User: I have a 91-residue minibinder designed against a CBS domain-containing protein from Thermofilaceae. How does it sit on the target?

Target: MNVKSLTSREPIVVEIGTPLRVAAQIMVKEKIGFLPIVSPSDHRRVLGVISERDFVRAFAQHRGLDDLNVEDVGTMEGLVKIREDEEVSKAAQLMLEHNVRHLIVVDKNDKLVGVVSLRDIVKIEEILEHRSKS

Starting design: SNYDFDSEEDVDELFYIVFYDDDYDDDEKVVPKLLALYLIFKFLPTPSVERLGEELVSYLEEYTDNGDLEAFEKALETIEEIYEEFERARQ

Structure prediction before any mutation:
């Protein structure tokens, strides 16, 4: 099974310069804990990522959200990406190696295709386990 | 509008999301907890709320970094306590 089969085709993203509070509100409304940070001129060009872990760290330091943008808190370098044609097992391996719960999924041109999460992998493993037991 | 969490009524909505919204993924509830705390600090910046907020952030850090389910449960207990302080104060 490849990563493309688990990947939502239209990931919810935020542009660089987005206020941190706005990103938090998006996470609540869309029920997600991870957002790619993209270029305003090309939403398939990933510049960084922001996760729930980043919010915890920012809140602990500042106790407020009003003066920060997503790039002030998110990871803007050393992004962990996976190609859409890679195996799901490779995604799980990368998550363990880098201690992350989400990966940016890209095509052959390094353009954003979607996001895959550890929970997506776990849900598929549970479904497959139930089918083998029945 | 669609993403405006900045009033006292929004504290109640975020509390509902944390404890009662079955459609919400447990892994996705950290941000609602922090937004609720942020709003409560905005309207009720007391020493007890500040101390409980520090405890909440510590528990959430342990959960998000290490998957510590006991820390997650303590985070839930802490946000309940913070919400009770908020409810008492606005009466």
């Amino acid at each position: 099974m490849n990563v493309k089969s688990l990947t939502s085709r239209e990931p919810i993203v935020v542009e660089i310069g987005t206020p941190l509070r706005v990103a938090a509100q998006i996470m609540v409304k869309e029920k997600i804990g991870f957002l790619p940070i993209v270029s305003p001129s090309d939403h398939r060009r990933v510049l960084g990522v922001i996760s729930e872990r980043d919010f915890v760290r920012a809140f602990a330091q500042h106790r407020g959200l009003d003066d920060l943008n997503v790039e002030d808190v998110g990871t803007m370098e050393g992004l962990v990406k996976i190609r859409e044609d890679e195996e799901v097992s490779k995604a799980a391996q990368l998550m363990l190696e880098h201690n992350v719960r989400h990966l940016i999924v890209v095509d052959k041109n390094d353009k954003l295709v979607g996001v895959v999460s550890l929970r997506d992998i776990v849900k598929i493993e549970e479904i497959l386990e139930h089918r083998s037991k029945s | 509008s669609n993403y405006d969490f900045d009033s006292e009524e929004d504290v109640d909505e975020l509390f509902y999301i944390v404890f009662y919204d079955d459609d919400y993924d447990d892994d996705e509830k950290v941000v609602p907890k922090l937004l609720a705390l942020y709003l409560i600090f905005k309207f009720l910046p007391t020493p007890s709320v500040e101390r409980l907020g520090e405890e909440l952030v510590s528990y959430l850090e342990e959960y998000t970094d290490n998957g510590d389910l006991e820390a997650f449960e303590k985070a839930l207990e802490t946000i309940e306590e913070i919400y009770e302080e908020f409810e008492r104060a606005r009466q």

Expert: Everything I describe, structures and outcomes alike, comes from computational prediction, and real binding may differ.

The binder's second helix lays V31, L34, L35, L37 and F41 across a hydrophobic surface formed by target A24, M27, F55, V56 and F59. Binder Y38 hydrogen-bonds to target D66, and the third helix rests on target V56 and A60. Binder F5, L14, Y24 and P32 gather around target V28, while binder D21, D25 and E50 form salt bridges with target K31, R119 and R63, respectively.

User: What happens with L14S, L34I and Y63R in the binder?

Expert: The variant ranks far lower than the start and has no reliable docked position. Binder L14 originally touches target V28, and L34 lies against target F55, V56 and F59. Small, polar serine and β-branched isoleucine may fit those surfaces poorly. Binder Y63 has no consistent contact to lose.

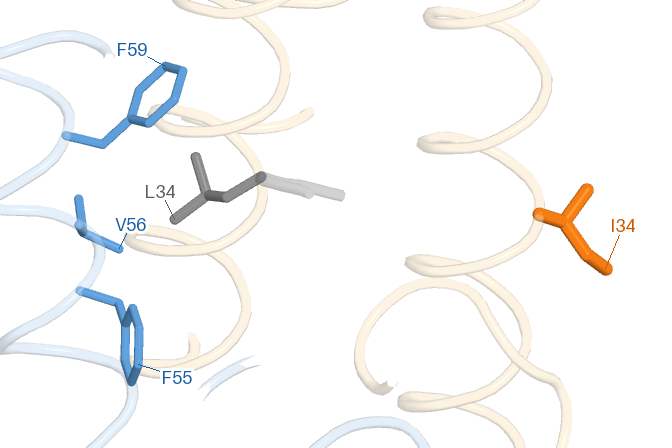
L34I beside target F55, V56 and F59, overlaid on the earlier pose, with the old side chain gray, the new one orange and target residues blue. The close-ups each come from a single predicted structure, whose polar contacts are dashed; the text follows the consensus of the predictions, so the two can differ.

User: And F5D, D6Q and L14I?

Expert: Predicted affinity decreases sharply, again without a dependable placement. The ring of binder F5 covers target Q25 and V28, which a charged aspartate probably cannot do. Binder D6 only grazes target R21, but reshaping L14 could further disturb the packing around target V28.

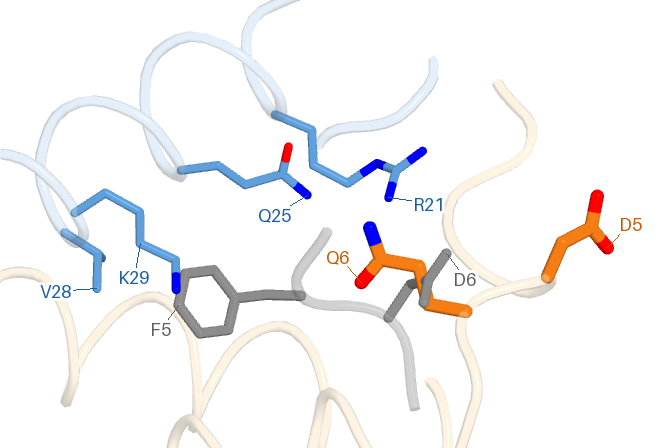
F5D and D6Q overlaid on the earlier pose, near target R21, Q25, V28 and K29.

User: How about D27S, E28R and Y63W?

Expert: These are expected to hurt badly, and the binding geometry becomes uncertain. Binder D27 and E28 start with only glancing contacts, among them target R119 and K31. Removing two acids and adding arginine may be unfavorable beside those positive residues. Binder position 63 starts with no regular contact.

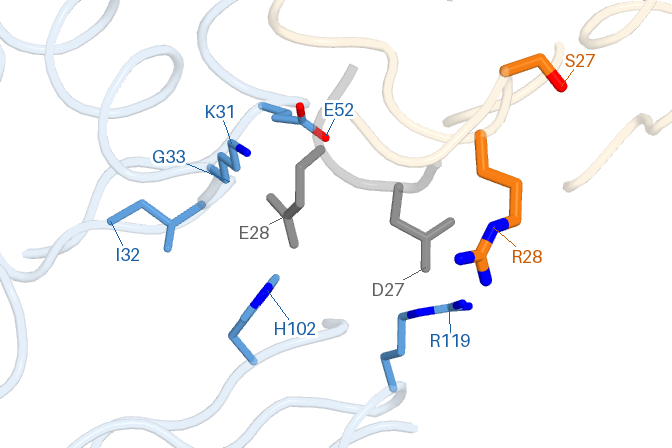
E28R and D27S overlaid on the earlier pose, near target K31, E52 and R119.

User: What do N2Q, D25R and L34Y do?

Expert: They are predicted to impair binding severely. At binder position 25, the salt bridge to target R119 gives way to two neighboring positive charges. Binder Y34 loses target F55, and L37 loses target F59, suggesting that the bulky ring fits poorly. Binder position 2 also gives up its backbone hydrogen bond to target K29.

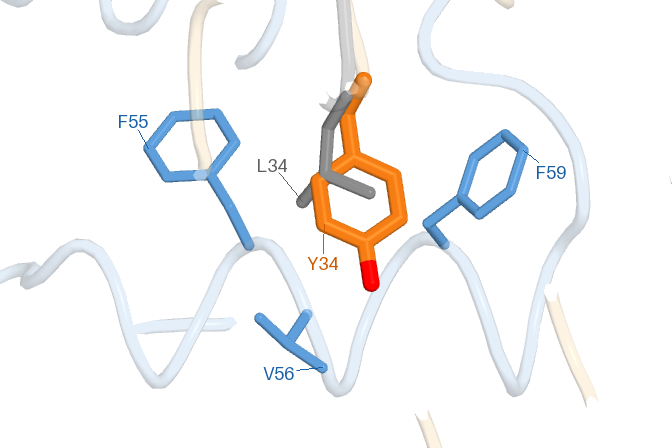
L34Y with target F55, V56 and F59.

User: What about F19H, L44F and E77S?

Expert: This variant ranks higher and becomes the current lead. None of these positions touches the target consistently, before or after, so any effect is presumably indirect. Binder D25 gains a backbone hydrogen bond with target K31 and contact with target I32, but packs less against target R119. Binder Y24 loses its hydrogen bond to target V28. These mixed shifts do not clearly explain the gain.

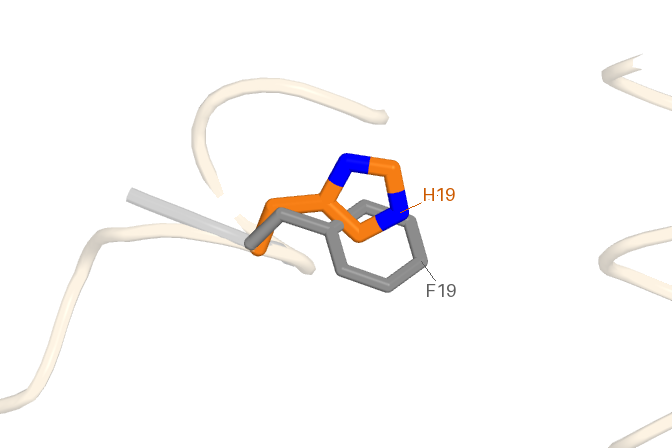
F19H, with no target residue near enough to draw.

User: On that background, what about E28A, P32A and A36M?

Expert: Predicted affinity increases, so all three carry forward into the current lead. Binder A28 nestles against target K31 and I32, where glutamate had no stable contact. Binder A32 still touches target V28 and may suit the helix better than proline, while M36 makes no lasting contact.

Binder D23 takes over the salt bridge to target K31 from D21. Binder Y24 regains its hydrogen bond to the target V28 backbone, although L14 loses touch with that valine. No single substitution can be credited.

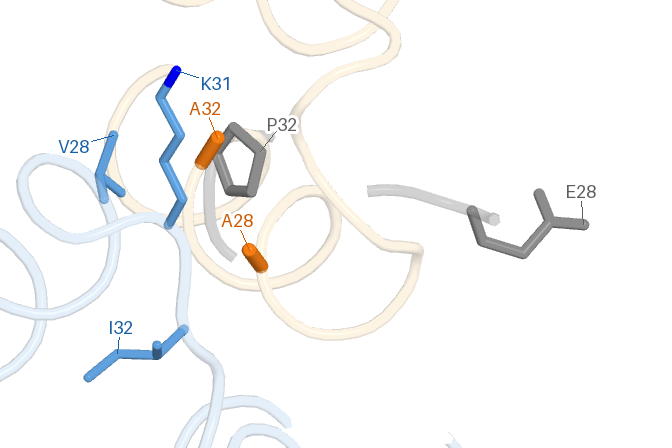
E28A and P32A near target V28, K31 and I32, with the old binder overlaid on the new pose.

User: Suppose we make A28Q and Y38F.

Expert: The pair ranks far below the current lead. Lacking the hydroxyl, binder F38 cannot hydrogen-bond to target D66, though it still touches target R21, L65 and D66. Binder Q28 keeps its packing and adds a hydrogen bond to the target K31 backbone, while V30 loses target E52. The missing hydroxyl is a plausible cause, but it is not isolated.

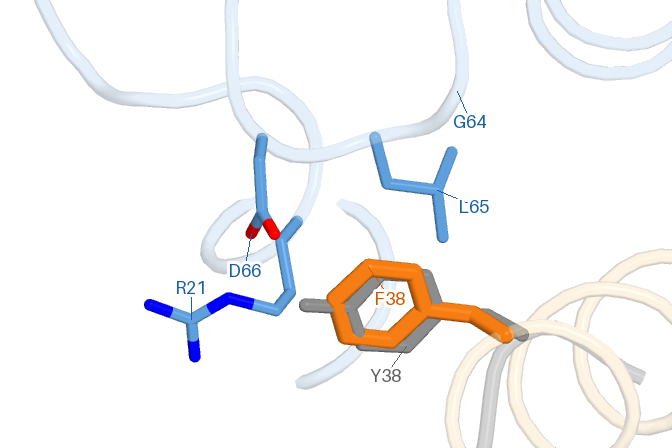
Y38F with target R21, G64, L65 and D66.

User: And Y24F with E50I?

Expert: That combination is expected to hurt. Binder F24 still lies against target V28 and K31 but cannot hydrogen-bond to the V28 backbone. Isoleucine at binder position 50 removes the salt bridge to target R63. Either polar loss could matter.

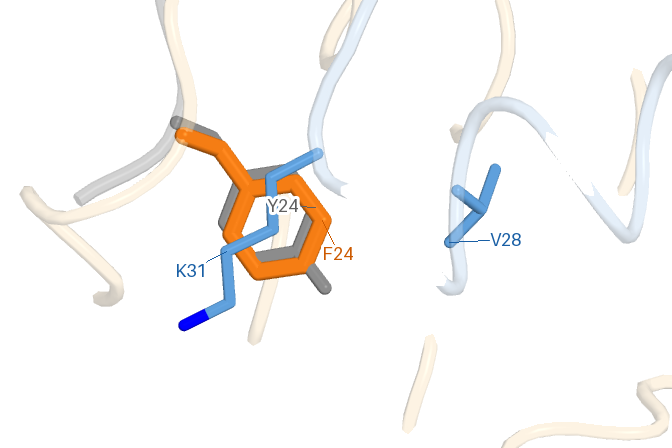
Y24F with target V28 and K31.

User: How do Y24R, D27P and L60S fare?

Expert: Predicted affinity decreases steeply. Binder R24 loses the tyrosine's hold on target V28 and K31. In the current lead, binder D27 forms a salt bridge with target R101, despite sitting near the like-charged target E52. Proline gives that up and lies against target K31, I32, G33 and R119. Binder S60 scarcely reaches target A60, so both packing and charge pairing appear to suffer.

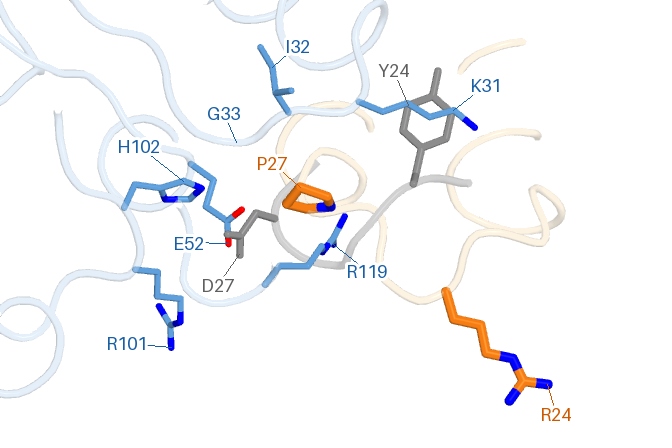
D27P and Y24R near target K31, I32, E52, R101 and R119.

User: What about F5W, D27Y and Y38L?

Expert: Together they rank much lower. Binder W5 touches more of the target, including Q25 and K29, but binder Y27 trades the salt bridge with target R101 for a hydrogen bond. Binder L38 reaches target F59 while losing target R21 and D66. The added packing may not repay the lost polar interactions.

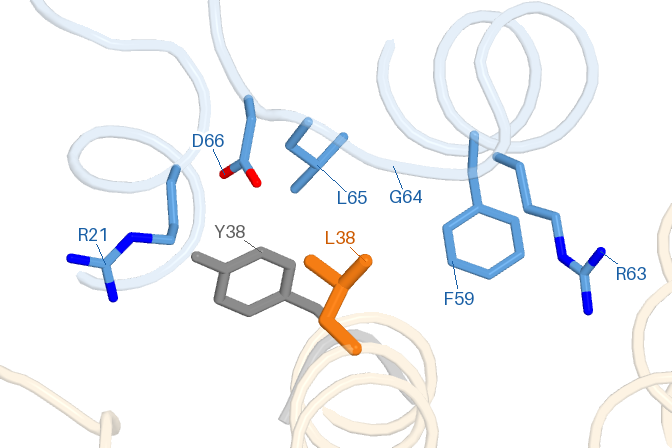
Y38L with target R21, F59, L65 and D66.

User: And Y3I, F5Y and Y38M?

Expert: These are predicted to impair binding. Binder I3 picks up target K29, and Y5 keeps contact with target V28. Binder M38 touches target R21 and L65 but cannot hydrogen-bond to target D66. That loss, shared with phenylalanine and leucine here, suggests that the tyrosine hydroxyl is useful.

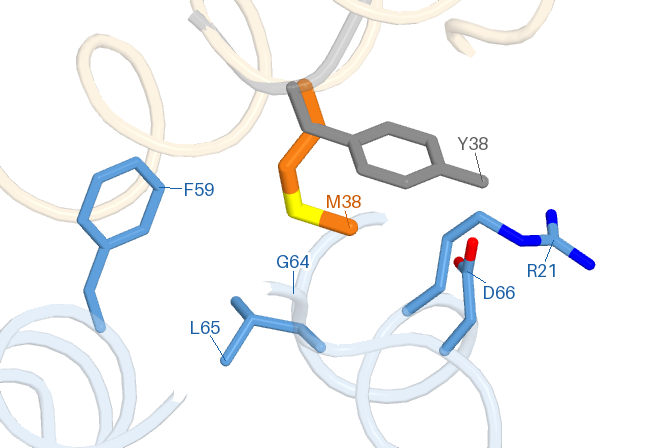
Y38M with target R21, L65 and D66.

User: What do V30I, L35F and E54I change?

Expert: The variant ranks lower. Binder I30 keeps contact with target E52, and F35 extends from target Q25 to R21 and L65. Binder I54, however, loses the glutamate's salt bridge to target R63. That may outweigh the ring's extra reach, or the larger side chains may fit less well.

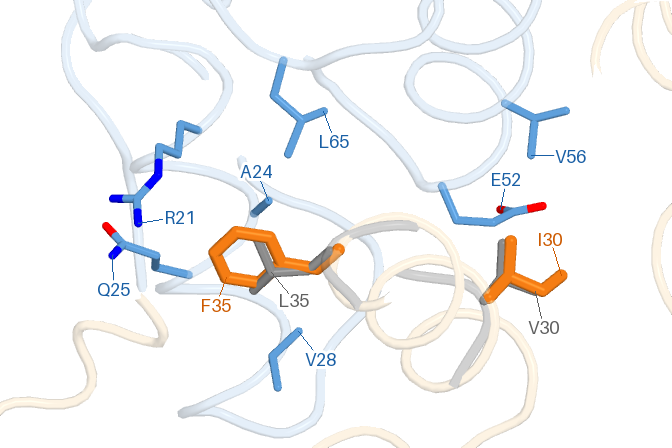
L35F and V30I near target R21, Q25, E52 and L65.

User: How about F5L, V57I and L60W?

Expert: They are expected to hurt considerably. Binder L5 and I57 keep their predecessors' partners, while W60 shifts from target A60 to V56 and F59. Binder D25 also loses packing against target R119. Tryptophan may crowd the helices, but the contacts do not explain so large a drop.

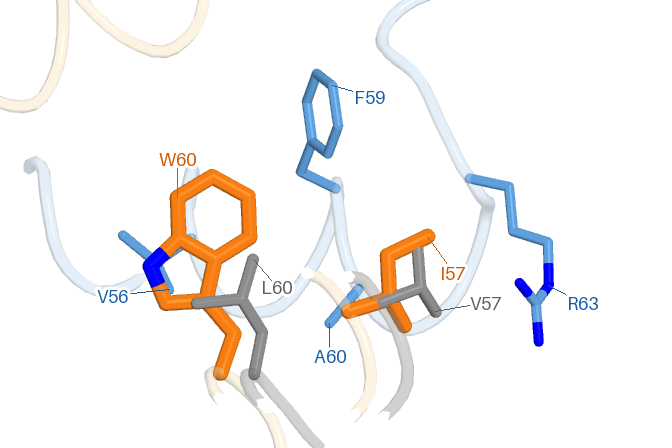
V57I and L60W with target V56, F59, A60 and R63.

User: And K33M with F41Q?

Expert: This pair is predicted to improve binding and joins the current lead. Binder position 33 has no consistent contact either way, and Q41 gives up the phenylalanine's contact with target F59. Meanwhile, binder V57 exchanges target R63 for F59, and binder L60 and E61 gain target V56. The third helix may settle more closely onto the hydrophobic patch, though either substitution could be responsible.

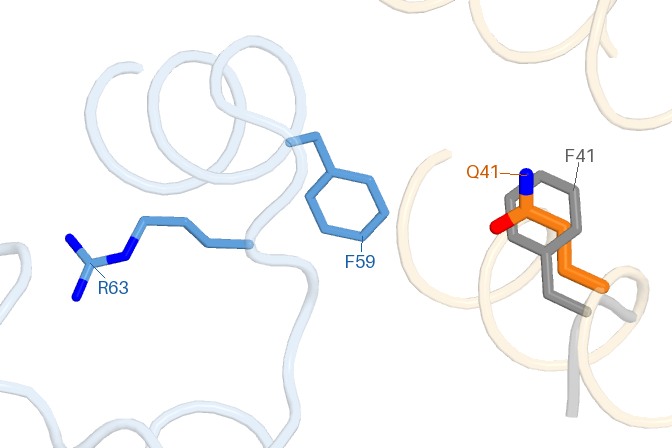
F41Q with target F59 and R63.

User: From there, what about Y24D, V30T and L35W?

Expert: Predicted affinity decreases. Binder D24 loses both the ring packing and the hydrogen bond to target V28, merely brushing target R119. Binder W35 reaches target R21 but leaves target Q25 and V28, and binder Y38 loses that arginine. Binder T30 retains target E52. Poorer coverage of target V28 is a likely contributor, even though binder I17 now touches it.

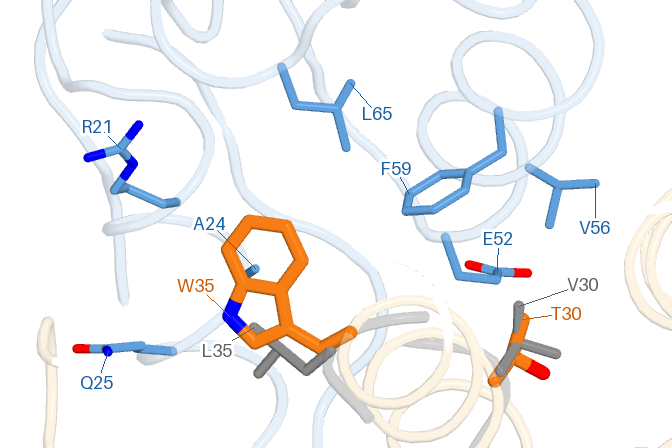
L35W and V30T near target R21, A24, Q25 and E52.

User: What happens with A28E, M36A and E62K?

Expert: The ranking is essentially unchanged, so the current lead stays. Binder E28 touches target K31 and I32 just as alanine does, and binder positions 36 and 62 have no regular contacts. Restoring E28 and A36 at no apparent cost hints that P32A mattered in the earlier gain, though the background now differs.

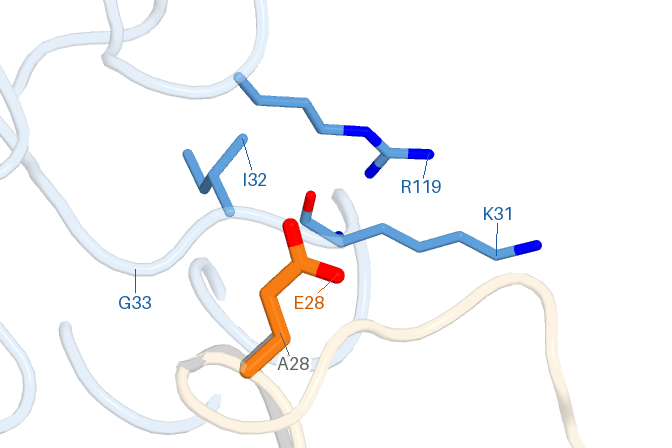
A28E with target K31, I32, G33 and R119.

User: And Y3S with E61R?

Expert: The variant ranks far lower. Binder S3 loses the tyrosine's contact with target K29 and only skims target Q25. Binder R61 keeps target V56 but loses A60. The charge reversal may also be unwelcome, since target R53 and R63 border this patch.

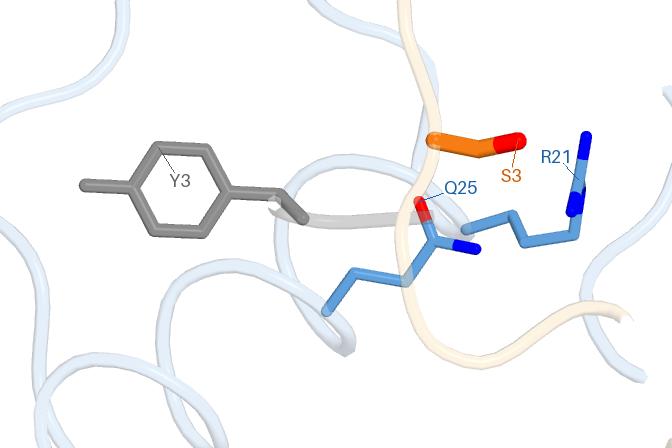
Y3S near target R21 and Q25, with the old binder overlaid on the new pose.

User: What about I17T and E61K?

Expert: They are expected to hurt substantially. Binder position 17 loses its faint contact with target V28, and K61, like arginine, loses target A60. Binder D21 replaces D23 as the salt-bridge partner of target K31, and binder D4 loses a backbone hydrogen bond to target Q25. Positive charge at binder position 61 again looks unfavorable, although it never appears alone.

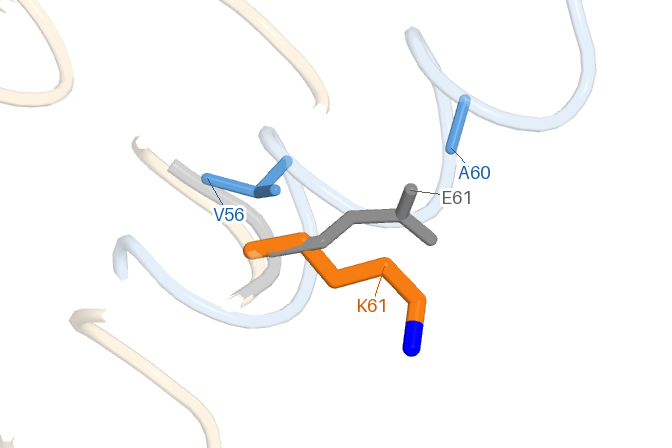
E61K with target V56 and A60.

User: Which design is best overall?

Expert: The one carrying F19H, E28A, P32A, K33M, A36M, F41Q, L44F and E77S. It ranks far higher than the start, and its interface is predicted with confidence.

Final design: SNYDFDSEEDVDELFYIVHYDDDYDDDAKVVAMLLMLYLIQKFFPTPSVERLGEELVSYLEEYTDNGDLEAFEKALSTIEEIYEEFERARQ

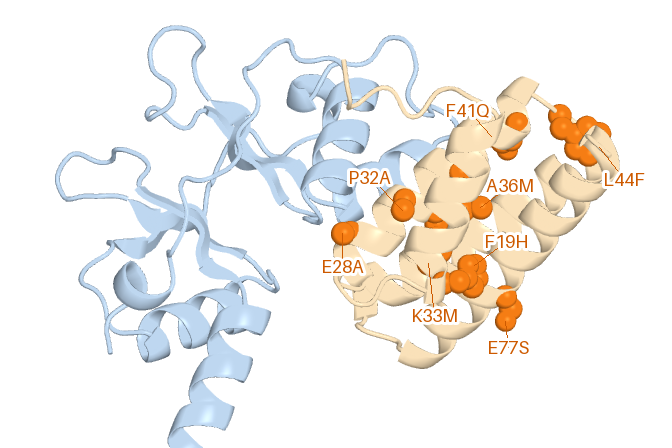
The final complex, with the target pale blue, the binder pale orange and side chains that differ from the start as orange spheres.

User: So what does this target want from a binder?

Expert: The predictions favor aliphatic side chains at binder V31, L34, L35, L37, V57 and L60, covering target A24, V28, F55, V56 and F59. Around them, they favor aromatic residues at binder positions 3 and 5, against target K29 and V28. Tyrosines at binder positions 24 and 38 both pack and hydrogen-bond, to the target V28 backbone and target D66, respectively.

At the rim, binder D23, D25 and D27 pair with target K31, R119 and R101, and glutamate is favored at binder position 61. Binder position 28 accepts alanine or glutamate, and position 41 need not be aromatic.

Because substitutions come in groups, these preferences are inferences. The predictions argue against large rings at binder positions 34, 35 and 60, positive charge at 25 or 61, removing either tyrosine hydroxyl, and trading salt bridges for hydrophobic bulk.